# Designing a minibinder against a Bacillaceae spore coat protein

Our target is a spore coat protein from Bacillaceae.

Target sequence: MILKMIDLSLMAEHLSVHKAELDKLATFICSIQDAEIKQVATEQYMIMQNHVKVMIALMNPDLNETIGVNDLHKWEPVQINCHQISLGMSQENILTALKSTSETMADTNFNSGLRMKAENVRNIHFHMALQQTMLLNRYIALMEKFIKDTAPESSKEKQKETFQTFKNMFNM

Starting binder: SNVEKYGLEDPEVKDLAKKAVDLLLKKAGASDNIEEATGAPGLALRIVVRLIKAYKRGDVSKETAKSVLKEAIKLFS

Predicted starting complex, target first:
Amino acid sequence: MILKMIDLSLMAEHLSVHKAELDKLATFICSIQDAEIKQVATEQYMIMQNHVKVMIALMNPDLNETIGVNDLHKWEPVQINCHQISLGMSQENILTALKSTSETMADTNFNSGLRMKAENVRNIHFHMALQQTMLLNRYIALMEKFIKDTAPESSKEKQKETFQTFKNMFNM
Amino acid sequence: SNVEKYGLEDPEVKDLAKKAVDLLLKKAGASDNIEEATGAPGLALRIVVRLIKAYKRGDVSKETAKSVLKEAIKLFS
């Protein structure tokens, strides 16, 4: 099937980003100390490697079959061959970066899906976005376990003062 | 419910949309306010709401809307 240029161009961009992110993930996985964080990052690697396979299949001009959502769940185990690499990043900063990647890619895949014209390409990108959102959920849970939230709460006095200021400003 | 305002006519899409939104609001700790939902359930909820709007506009097929809504329910159940 011949794709519209917008579908092809957006997937080409996504494939380039996936290549860079997969290389980064491999490096992070080799430096992660916590087994649970490493497991989630390894799963993200496998899922994203499968995203690459699915997108390349969608680009095949001789493919006339629909790529099913089930194909997005067919990621395979990987062995990442680590070599000694110093990242200069703390474990907390690696986890924060992993969370940020999941969040950003969920948004990007969904936004691209809304712009795409081929319904199969669109559906696949929406599902890719949901898979990244699921990974984001797991990273946020790990961040709550390993990284304390230091954002201060307001006080009742400060909140009430702000409430009154704007109530008065708008004659309420 | 939070999905009735979208005027969805297809019974299956309406049912799935209600289930997905109710589930994600509960997971985000936001009983009735979609804009206040935070975290990964909040992001997923905003994705679901945008999908429902796109379906209502005719930009997304019924089959795609059902597929995405079912997956959101599965992933966050």

Every structure and outcome here is a prediction, with no experiment behind it.

## Along the binder's second and third helices

We begin with T64R and S67I, which together are likely to be very detrimental to binding relative to the starting design. In the binder's third helix, T64 hydrogen-bonds to target E119 and rests against N123 and F126, while binder S67 hydrogen-bonds to target H127. The mutant cannot be placed reliably on the target. Losing those small hydroxyl side chains may be the reason, though we cannot blame either mutation alone. The starting design remains our template, the best design so far.

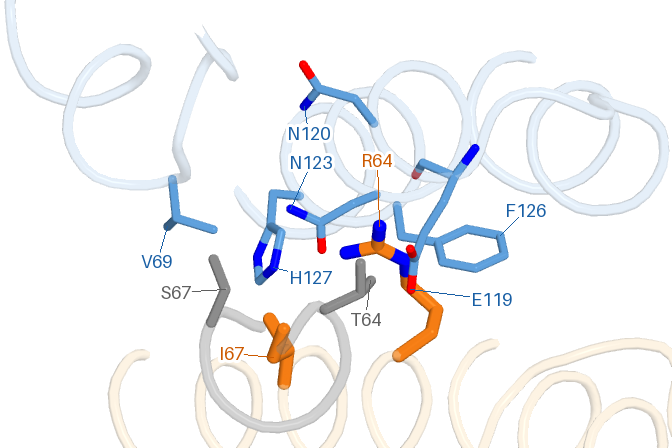
T64R and S67I near target E119, N123, F126 and H127, with old side chains gray, new ones orange and target residues blue. Each close-up shows one of several predicted models, with close polar atoms joined by dashes; some don't hold up in repeat predictions, and the text doesn't count them.

With L43Y in place, in the second helix, predicted binding stays about level. The tyrosine keeps leucine's contacts with target E103 and L136 and also reaches I140. Neighboring contacts come and go: binder A40 trades target L136 for I140, and binder L75 loses target M134. The gains and losses may simply cancel, and we keep leucine.

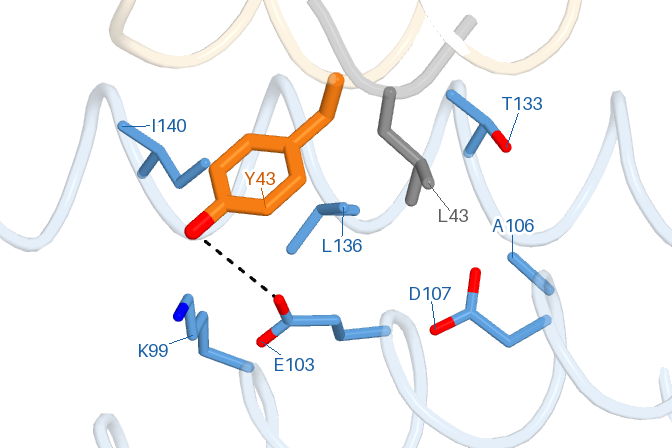
L43Y near target E103, L136 and I140.

Following E71Q, predicted affinity decreases from that of the template. Glutamine still lies against target H127 and L130, but the glutamate's hydrogen bond to target H73 is gone. These side chains are nearly the same size, so I infer that the charged carboxylate is the better partner for that histidine.

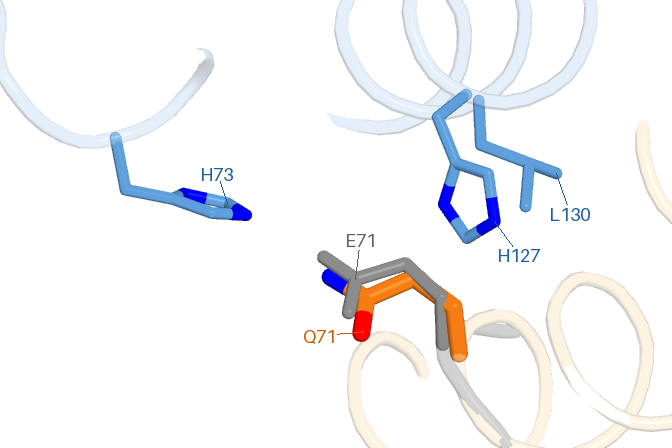
E71Q beside target H73, H127 and L130.

The way I see it, A40I with R50L is a large predicted loss for binding. Binder A40 sits against target L136 and N137, while binder R50 lies on target F110 and hydrogen-bonds to N111. The mutant gives no trustworthy arrangement to inspect. Isoleucine may crowd a spot suited to alanine, and leucine cannot make arginine's hydrogen bond, so either could contribute.

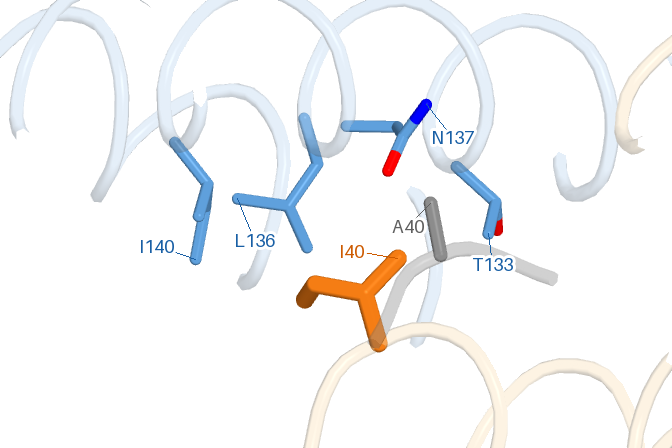
A40I near target T133, L136, N137 and I140.

## Around target F126 and F110

V68L is likely, relative to the template, to be severely detrimental to binding. The valine touches target F126 from the binder's third helix, and with leucine there the complex is no longer modelled with confidence. Leucine is just as plausible a partner for an aromatic ring, but it is longer and branches farther out, so I suspect shape is the problem.

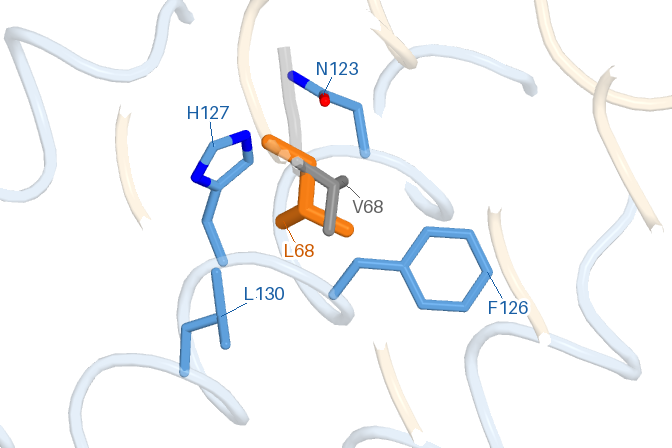
V68L among target N123, F126, H127 and L130.

With V60A in place, modelled binding falls sharply. From the loop between the binder's second and third helices, valine reaches target F126, whereas alanine only grazes target R122. Trimming the side chain probably takes nonpolar cover away from the ring, and a new backbone hydrogen bond from binder D59 to target R122 does not make up for it.

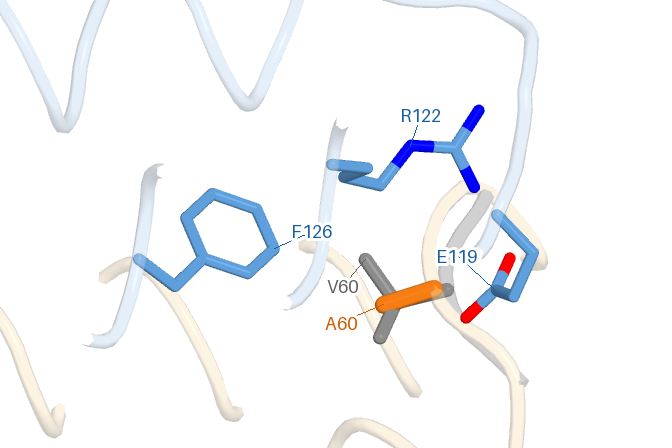
V60A near target E119, R122 and F126.

After L43I and A54W together, expected affinity decreases greatly against the template. Binder L43 contacts target E103 and L136, and binder A54 just brushes target L114. The mutant has no dependable placement. There may be too little room for tryptophan, or isoleucine's branching may fit poorly; this round cannot separate the two.

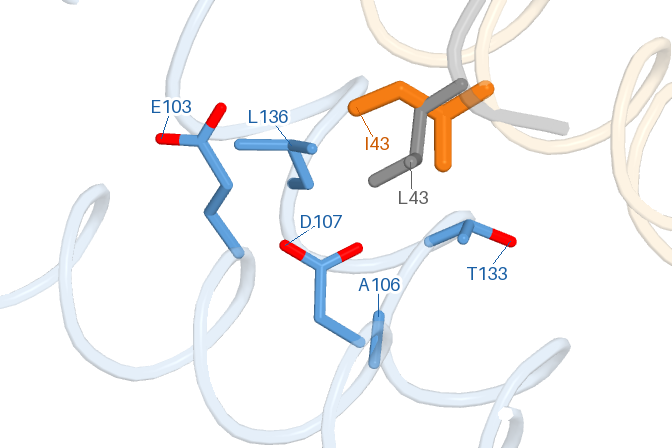
L43I near target E103, A106, T133 and L136.

I read L51F with F76L as a large loss for predicted binding. At binder position 51, phenylalanine meets the same target residues as leucine, F110 and F126. At position 76, the smaller leucine keeps target T133 but exchanges N137 for M134. We have added bulk in one place and removed it in another, and the contacts alone do not explain so big a drop.

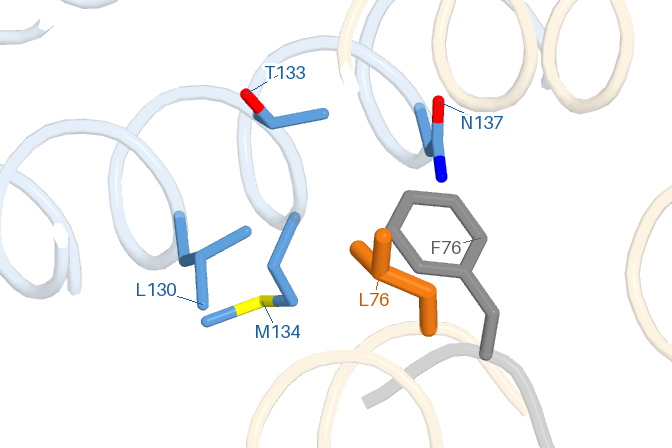
F76L near target L130, T133, M134 and N137.

## Off the contact face

I52L is likely, relative to the template, to be beneficial for binding. Neither side chain makes lasting contact with the target. Elsewhere, binder L43 gains target T133, and the backbone of binder D59 hydrogen-bonds to target R122, although that bond also appears in designs that fare worse. Leucine generally suits helices better than isoleucine, so the effect may come indirectly through the binder's fold. We carry I52L into the template.

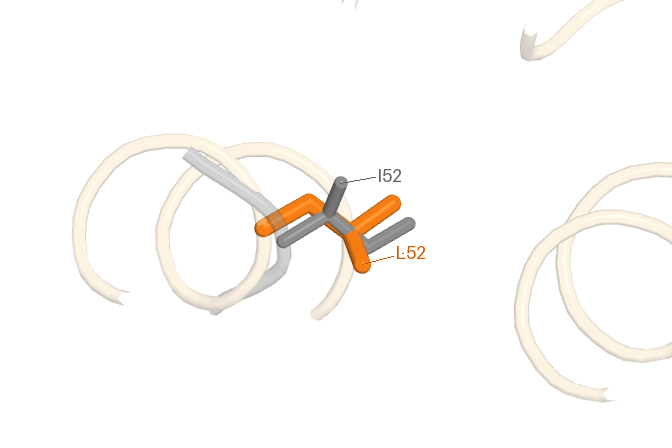
I52L, with no target residue close enough to be drawn.

## Facing target H73 and N111

With E71K and L75F in place, predicted binding falls below that of the new template. Lysine keeps contact with target H127 and L130 but loses the hydrogen bond to H73. Phenylalanine keeps leucine's contacts with target L130 and M134 and adds H73 and Q131, so touching more of the target is no guarantee. The lost bond echoes E71Q, though L75F may share the responsibility.

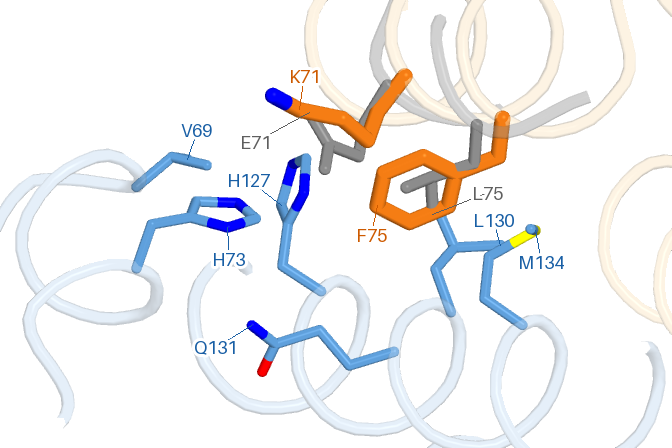
E71K and L75F near target H73, H127, L130, Q131 and M134.

Computed affinity following R50K, with the template as reference, decreases. Lysine preserves the positive charge and still lies against target F110, but it misses the hydrogen bond to target N111. Charge alone seems insufficient here. Arginine's longer reach and its broad guanidinium group probably let it serve both target residues at once.

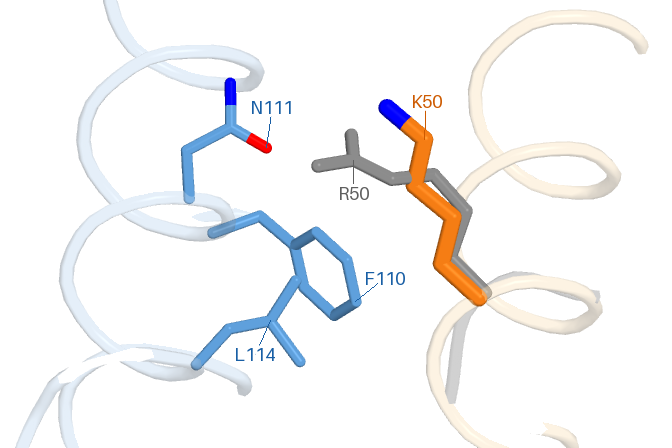
R50K beside target F110, N111 and L114.

## The binder's loop and its neighbors

To my eye, V60Q is a major predicted loss for binding. Glutamine retains valine's contact with target F126 and even adds a hydrogen bond to target R122. But next door, binder S61 loses its backbone hydrogen bond and close fit to target E119, and binder A72 loses target L130. Taken with V60A, this suggests the loop needs a compact hydrophobic side chain, with alanine too small and glutamine too long or polar.

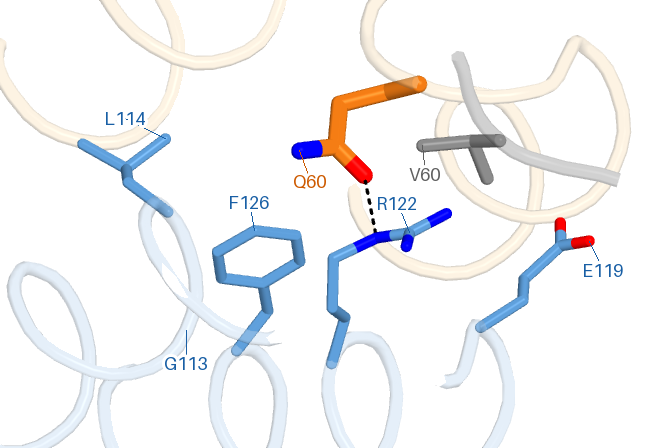
V60Q near target E119, R122 and F126.

L51F, now on its own, is likely to be strongly detrimental to binding compared with the template. Position 51 still touches target F110 and F126, yet binder S61 again loses its backbone bond and packing with target E119, and binder A40 loses target L136. My inference is that the bulkier ring shifts the binder on the target's surface.

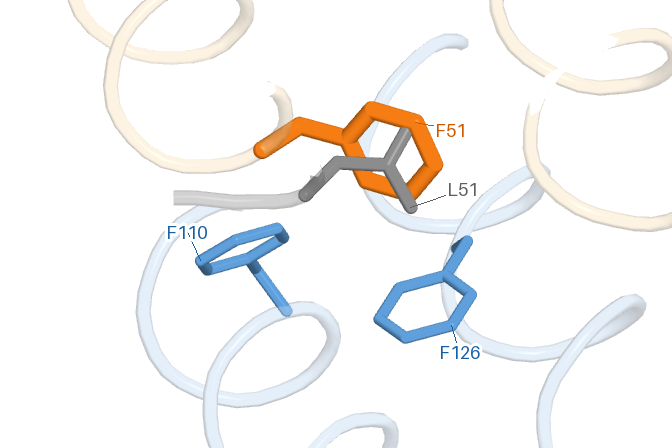
L51F beside target F110 and F126.

With K18E and V68T in place, predicted binding rises. Binder position 18, in the first helix, has no persistent target contact before or after the charge reversal. Threonine at 68 touches target F126 just as valine does, and it preserves the small, branched shape that leucine lacks. The contacts do not explain the gain, and neither mutation is tested alone. Both join I52L in the template.

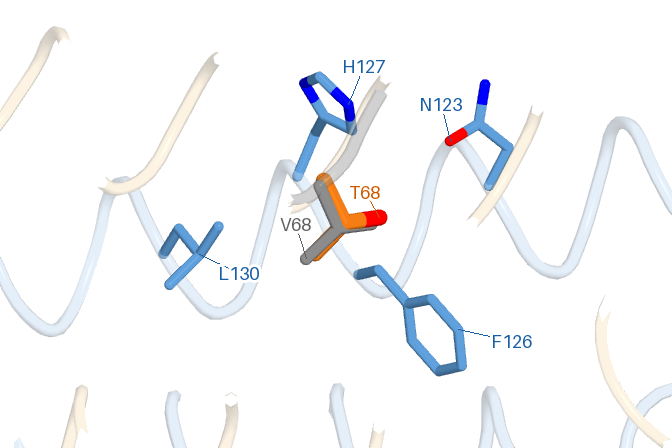
V68T among target N123, F126, H127 and L130.

## The end of the binder's third helix

Following F76W, modelled affinity increases over the template. Tryptophan keeps phenylalanine's contacts with target T133 and N137, extends to M134, and hydrogen-bonds to T133. Binder A44 also meets target T133, while binder S61 gives up its backbone bond to target E119. An indole offers a broad nonpolar face and an NH donor, which plausibly suits this partly polar patch. We carry F76W forward.

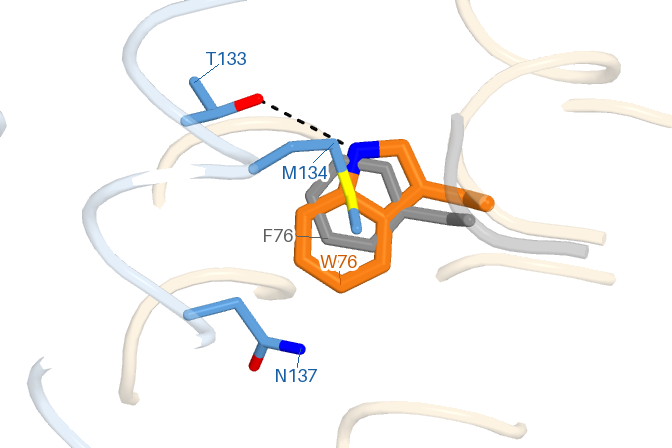
F76W beside target T133, M134 and N137.

## From the middle of the interface to its edge

As I see it, L51F on this updated template is a predicted loss for binding. Phenylalanine again keeps target F110 and F126, while binder L43 gains target L136 and binder I47 gains target A106. Those contacts do not account for the decline. It is milder than before, but every design containing this mutation falls short of its template.

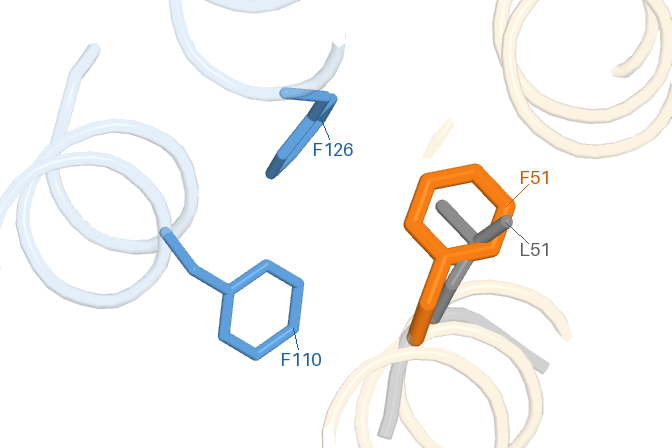
L51F with target F110 and F126.

R50K with E71M is likely, relative to the template, to be detrimental to binding. Lysine stays on target F110 but loses the hydrogen bond to N111. Methionine lies against target H73, H127 and L130 without glutamate's hydrogen bond to H73. We cannot divide the cost between them, but it fits the earlier single mutations, where contact seems no substitute for a polar bond.

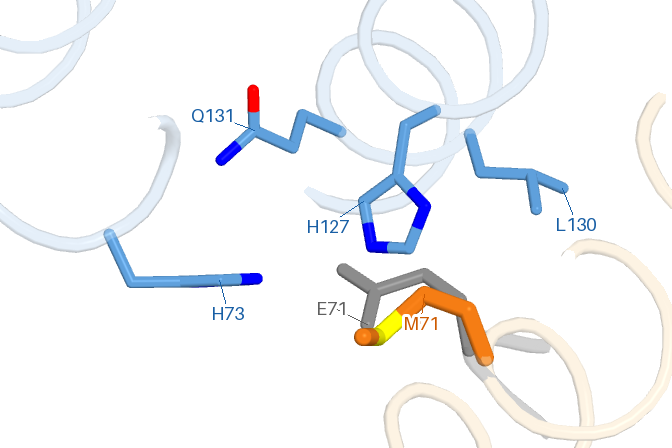
E71M near target H73, H127, L130 and Q131.

With G39Y in place, computed binding falls. This binder loop position only skims target I140, whether it holds glycine or tyrosine. Nearby, binder A40 loses target L136, and binder L43 and A44 lose target T133. Farther away, binder T68 and W76 gain target L130, and binder S61 regains its backbone bond to target E119. Glycine may allow a backbone shape that seats the second helix well, and the template keeps it.

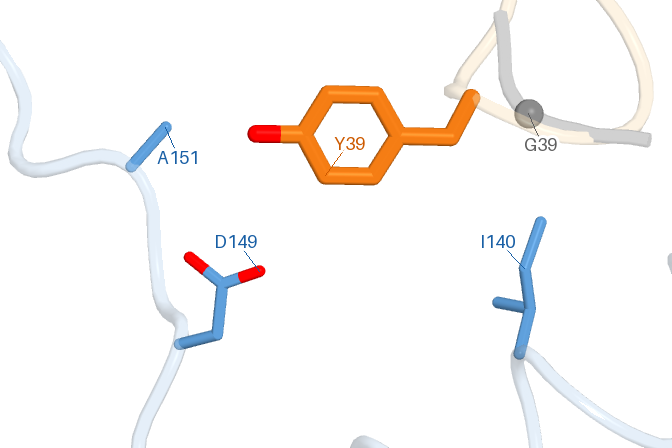
G39Y near target I140, D149 and A151.

## The whole interface

The best design carries K18E, I52L, V68T and F76W. Its interface is modelled with confidence, and it is predicted to bind far better than the starting design.

Final binder: SNVEKYGLEDPEVKDLAEKAVDLLLKKAGASDNIEEATGAPGLALRIVVRLLKAYKRGDVSKETAKSTLKEAIKLWS

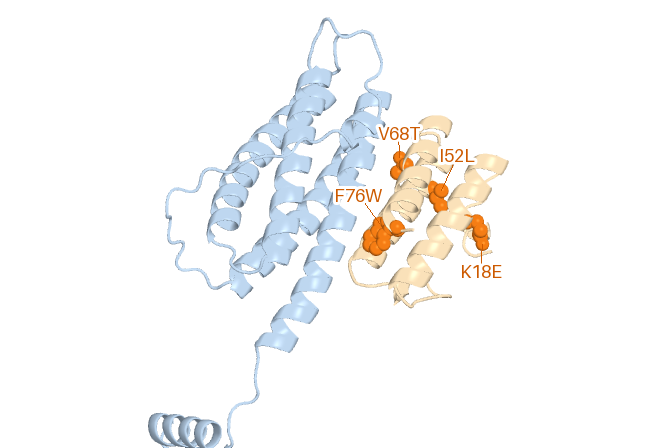
The final complex, with the target pale blue, the binder pale orange and side chains that differ from the start as orange spheres.

So what does this target want? The predictions favor modestly sized side chains around target F110 and F126, supplied by binder I47, L51, V60 and a small branched residue at 68. Farther along, binder A72 and L75 cover target L130, while A40, L43 and A44 meet the stretch around target T133 and L136. At binder position 76, they favor tryptophan, with its broad ring and hydrogen bond to target T133.

They also favor specific polar partners: binder R50 for target N111, binder E71 for target H73, and the hydroxyl-bearing binder residues S61, T64 and S67 for target E119 and H127.

On the binder, the predictions argue against extra bulk at 39, 51 or 68, against shrinking V60 or making it long and polar, and against replacements at 50 or 71 that give up a hydrogen bond. And they favor leucine at 52, a reminder that a residue can matter without steadily touching the target.